Engineer: The binder covers a patch of loops, short strand segments and one helix on a bacterial NADH pyrophosphatase.

The target sequence is: MEKFKIIPAVYLTVIKDNKILLSLRSNTGYCDGMYSFIAGHVESNESVTCAMSREAKEEAAIQIDPKNLKVLLTMHRKTPNSDWVDFFLKADSIKGVFKNMEPKKCKELKFFDLNNLPQNIVPNVLRAIECIQKEISFVEFGW

The starting minibinder, 91 residues long, is: DDDDDDDDDDDDSEEYLEMILQFLKPALERYKETGSYKAFRRYYSAAYYLLEQYAEKQGKDIKEAEKELYEFAKENMPPEELKEFIKLAKQ

Analyst: The binder meets that patch with its second and third helices. Every structure and outcome we discuss is a computed prediction, with nothing measured.

Engineer: What does Q22H do, in the binder's second helix?

Analyst: It ranks better and becomes the running best. Glutamine only grazes target K78, T79, P80 and G142, whereas histidine rests against them and hydrogen bonds to the K78 backbone. The flat, polar ring probably fills this spot more snugly.

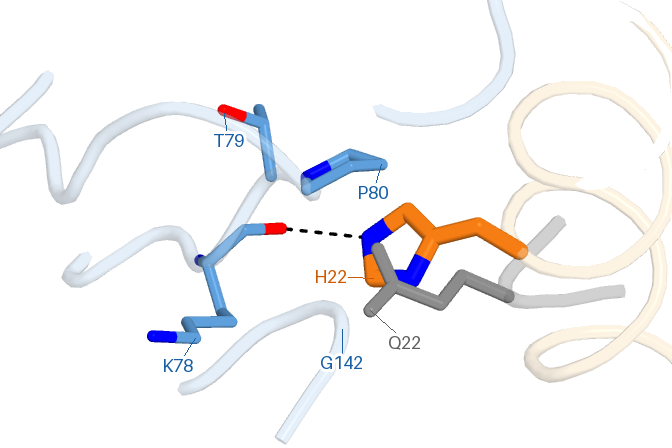
Q22H beside target K78, T79, P80 and G142, with the old side chain gray, the new one orange and target residues blue. Only one of the repeated predictions is pictured each time, with dashes for its possible hydrogen bonds; some don't hold up in repeat predictions, and the text doesn't count them.

Engineer: And P26L, A46F and Q53R together?

Analyst: Predicted binding is greatly reduced. Beforehand, binder P26 lies against target F141, A46 sits near target P123, and Q53 bonds to the target's D32 backbone. The variant cannot be placed reliably. Phenylalanine may crowd position 46, but no substitution is isolated.

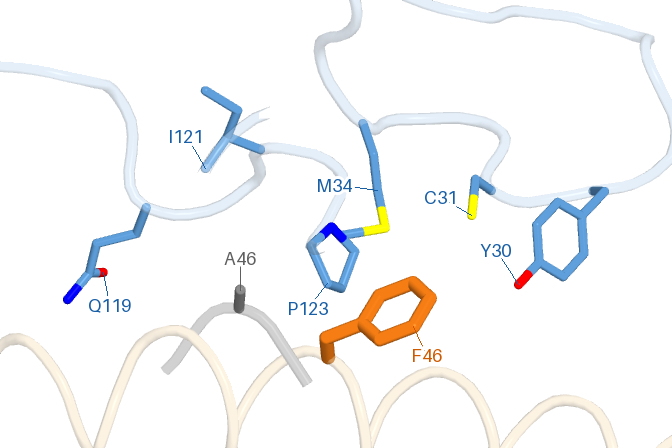
A46F with target M34, Q119, I121 and P123.

Engineer: How about Y43H, in the third helix?

Analyst: It ranks worse. Histidine keeps the hydrogen bond to target E130 and the packing against L126 and R127. It loses tyrosine's bond to the target R127 backbone and its packing against P123 and E130, so the shorter ring apparently spans too little of this helix.

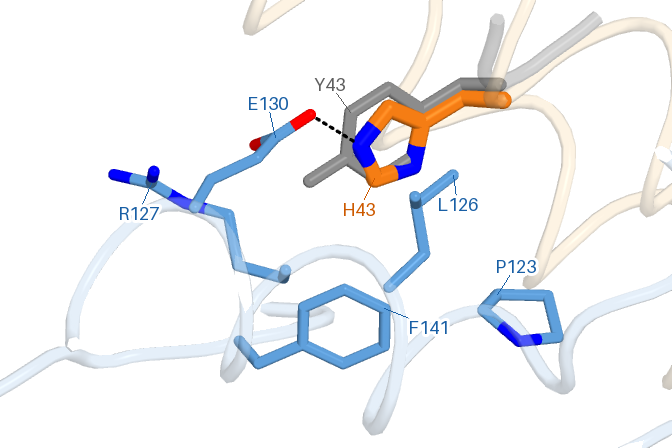
Y43H with target P123, L126, R127 and E130.

Engineer: What happens with F23W, in the second helix?

Analyst: Predicted binding is essentially unchanged, and phenylalanine stays. Both rings touch target C31 and P123. Tryptophan also reaches target M34 and V122, but binder L50 loses its contact with M34, so gain and loss may cancel.

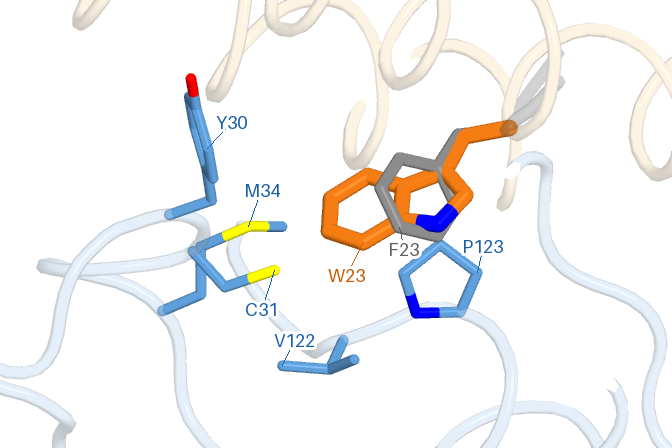
F23W with target C31, M34, V122 and P123.

Engineer: And P26E, a turn further along?

Analyst: It is predicted to be advantageous and is kept. Glutamate preserves the contact with target F141 and adds a hydrogen bond to the G142 backbone, although binder R30 loses its salt bridge to target E130. Replacing proline may also steady the helix.

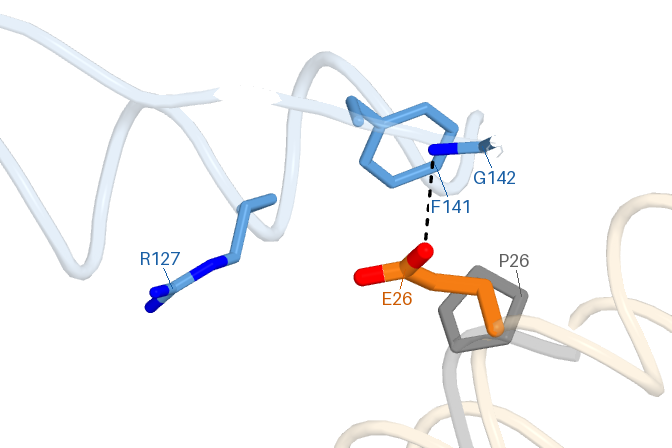
P26E with target R127, F141 and G142.

Engineer: What about combining E15M, E18R, Y49D and Q53M?

Analyst: That ranks far worse, with no dependable binding arrangement. In the running best, binder E15 and Q53 hardly reach the target, and E18 leans on target P80. Binder Y49, in the third helix, covers target G33, M34 and N120 and bonds to the G33 backbone. Losing that ring is a plausible cause, though unproven.

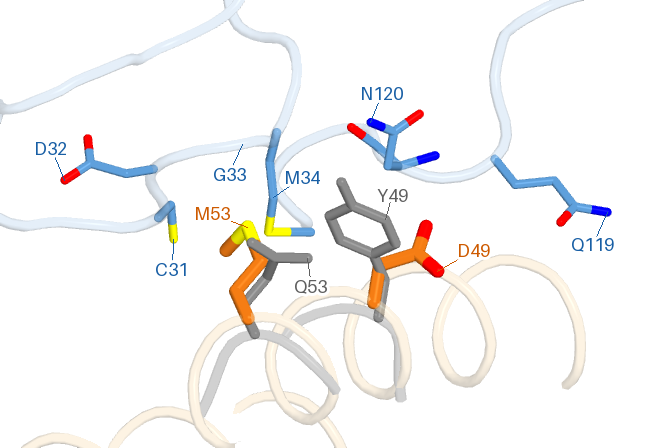
Y49D and Q53M with target D32, G33, M34 and N120.

Engineer: How do E18N, E26K, A46G and L50M fare?

Analyst: They are predicted to be severely damaging, and the binder's position becomes uncertain. Lysine cannot accept a hydrogen bond as glutamate can, glycine removes the methyl group facing target P123, and methionine replaces a leucine resting on target C31 and M34. Any of these, or E18N, could contribute.

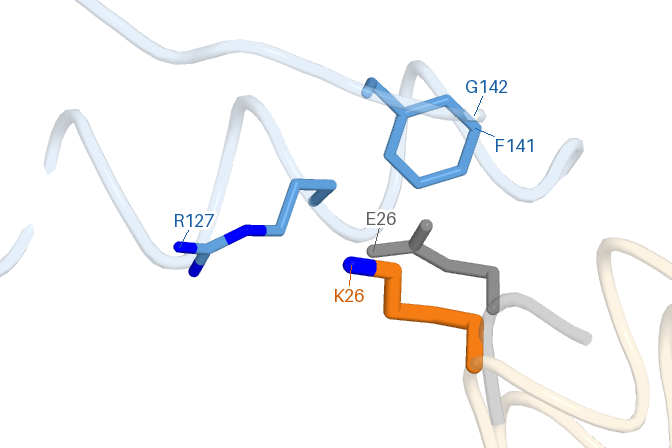
E26K with target R127, F141 and G142.

Engineer: And M19F with Y49Q and Q53R?

Analyst: The combination is far inferior by the score, leaving no trustworthy contacts to inspect. It alters binder M19, which touches target Y30 and P80, and again removes the tyrosine covering target G33 and M34. That fits a need for the ring at 49 without establishing it.

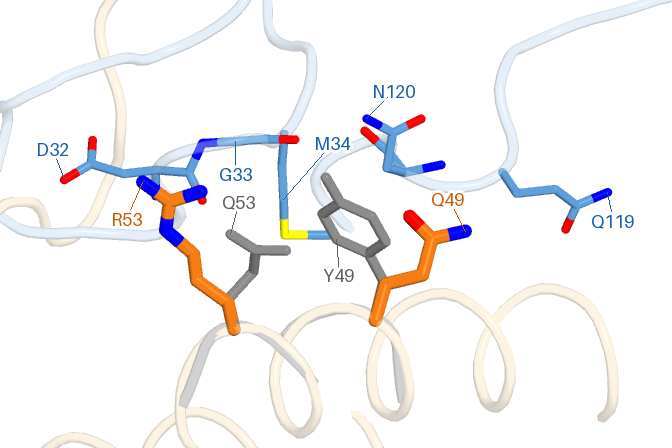
Y49Q and Q53R laid onto the earlier design's pose, with target D32, G33, M34 and N120.

Engineer: What comes of E18Q, R30N and R42E?

Analyst: This step ranks far worse, and no clear placement emerges. Binder R30 and R42 previously lie against target R127 and L126, respectively. Losing that packing or shifting the charge might matter, but the contacts cannot tell us.

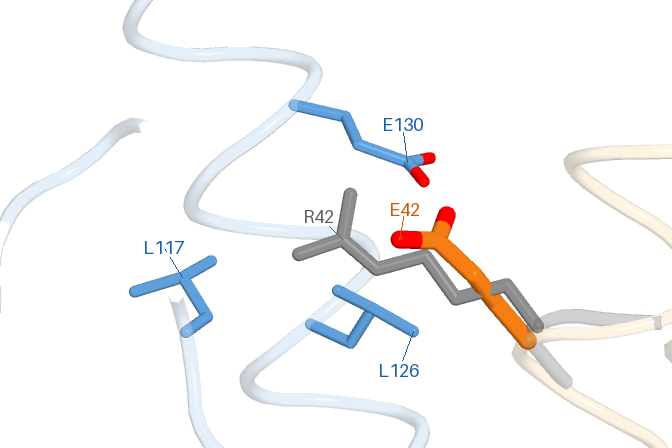
R42E laid onto the earlier design's pose, with target L117, L126 and E130.

Engineer: How about D1S, D4E and M19L?

Analyst: Predicted binding is improved, and all three carry forward. Binder positions 1 and 4, at the amino end, make no lasting target contact before or after. Leucine keeps methionine's contact with target Y30 and gives up P80. The contacts do not explain the gain.

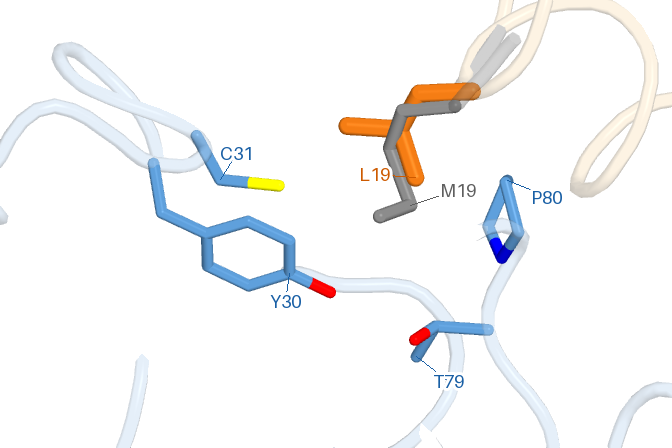
M19L with target Y30, C31, T79 and P80.

Engineer: And E18I, L19F and E33S, all in the second helix?

Analyst: They rank far worse. Binder position 18 still meets target P80, and position 33 loses only a faint touch on target R127. Phenylalanine extends beyond target Y30 to T79, P80 and N81, while binder H22 loses its contact with T79. The ring may be intruding on the histidine's site.

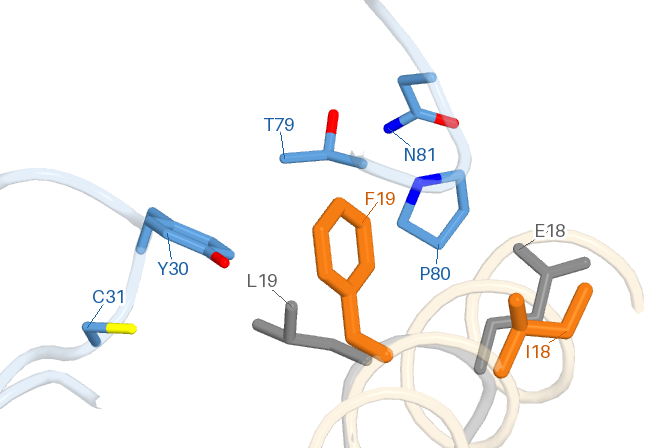
L19F and E18I with target Y30, T79, P80 and N81.

Engineer: What does D11P do, early in that helix?

Analyst: It is predicted to be tolerated, without enough change to be kept. Aspartate has no steady partner, while proline touches target G29. The binder shifts and its D8 forms a salt bridge with target K105, to no evident benefit.

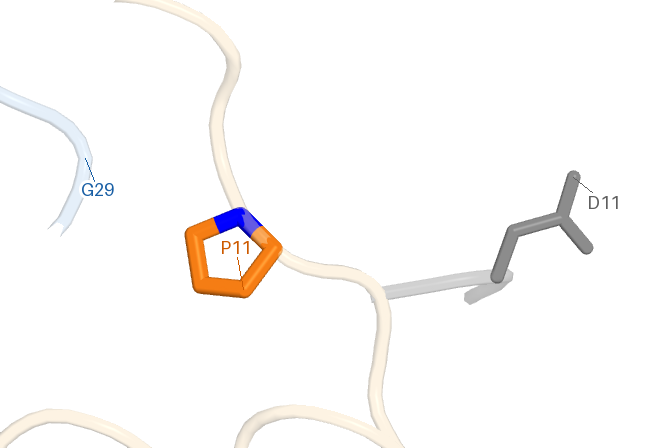
D11P near target G29, with the old binder laid onto the new pose.

Engineer: What about E18R, A39I, R42K and E80D?

Analyst: That set is superior by the score and becomes the running best. Arginine keeps the contact with target P80, isoleucine just brushes target E130, lysine loosens the contact with target L126, and binder position 80 stays off the interface. Binder R30 regains its salt bridge to target E130, which may help, but no single substitution earns the credit.

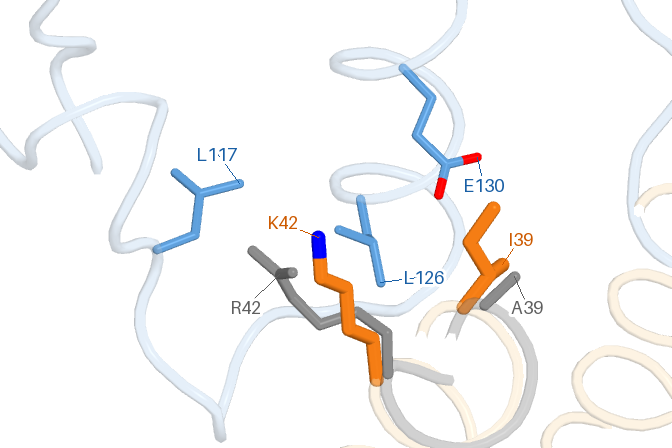
R42K and A39I with target L117, L126 and E130.

Engineer: And D11P on this new background?

Analyst: It ranks about level, so aspartate remains. The contacts with target G29 and K105 reappear, and binder D6 meets target T28. Binder D10 also approaches target D32, where repulsion could offset those additions.

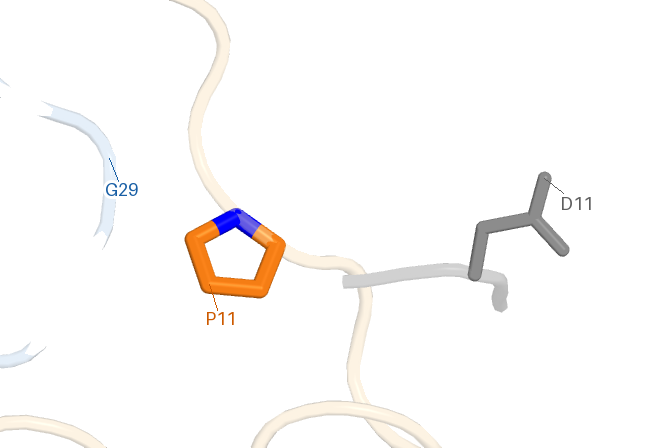
D11P beside target G29, with the old binder laid onto the new pose.

Engineer: How does L19Y fare by itself?

Analyst: Predicted binding is reduced. Leucine touches only target Y30, while tyrosine adds T79, P80 and N81, including a hydrogen bond to N81. Both sets containing phenylalanine here also rank lower, suggesting that an aromatic ring suits this spot poorly despite its extra contacts.

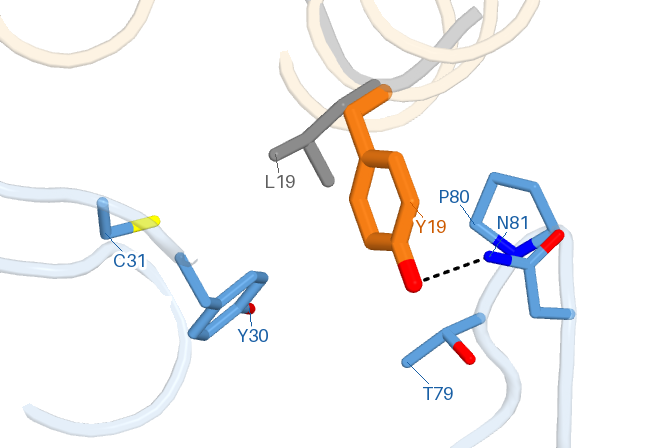
L19Y with target Y30, T79, P80 and N81.

Engineer: What happens with H22P?

Analyst: It is predicted to be heavily damaging. The bond to the target K78 backbone and the packing from K78 to P80 vanish, leaving a light touch on G142. Proline also lacks the amide hydrogen a helix uses, so it may distort the binder.

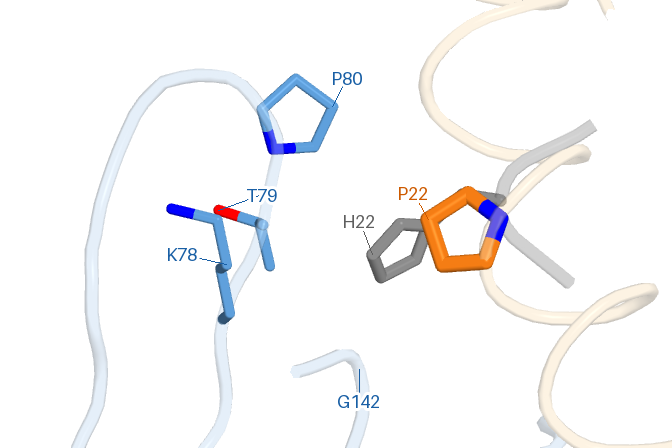
H22P with target K78, T79, P80 and G142.

Engineer: And D61T, in a binder loop?

Analyst: Predicted binding is about the same, and the substitution is dropped. Neither side chain engages the target steadily, which likely explains it.

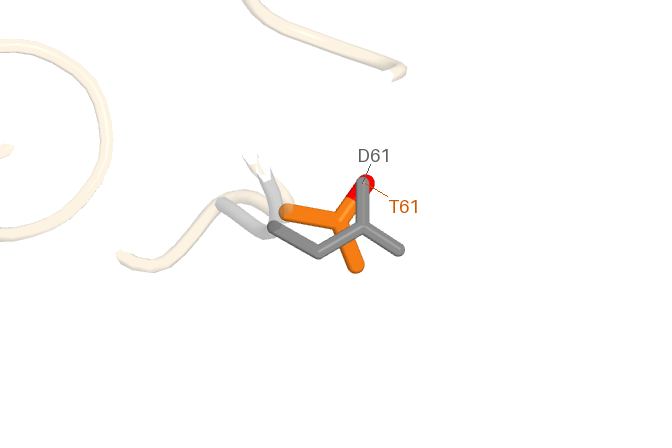
D61T, with no target residue close enough to be drawn.

Engineer: Which design is best overall?

Analyst: The one carrying D1S, D4E, E18R, M19L, Q22H, P26E, A39I, R42K and E80D. It ranks far better than the start, and its interface is predicted with confidence.

Its sequence is: SDDEDDDDDDDDSEEYLRLILHFLKEALERYKETGSYKIFRKYYSAAYYLLEQYAEKQGKDIKEAEKELYEFAKENMPPDELKEFIKLAKQ

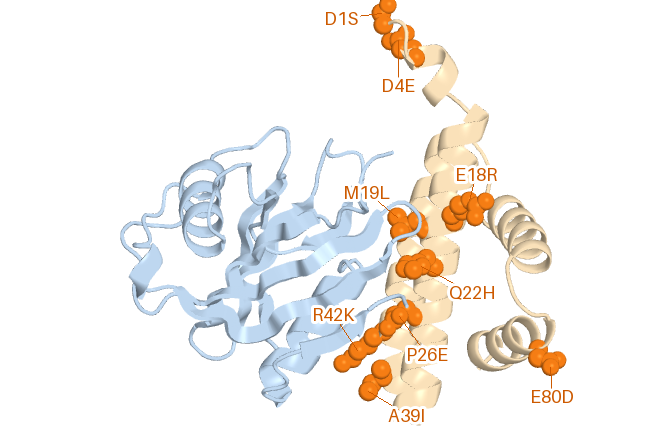
The whole final complex, with the target pale blue, the binder pale orange and side chains that differ from the start as orange spheres.

Engineer: So what does this target want from a binder?

Analyst: On the evidence of single substitutions, the predictions favor side chains that both pack and hydrogen bond to the target's backbone. These are binder H22 at target K78, binder E26 at target F141 and G142, and binder Y43 along the target helix around R127. They also prefer leucine to tyrosine at binder position 19, beside target Y30, and accept phenylalanine or tryptophan at 23, against target C31 and P123.

More tentatively, the combined steps favor keeping binder Y49 over target G33 and M34, a small alanine at 46 against target P123, leucine at 50 against target M34, and arginine at 30 paired with target E130.

The changes to avoid are proline at 22, a shorter ring at 43 and aromatic bulk at 19. Extra contacts from the binder's acidic amino end bring no predicted gain.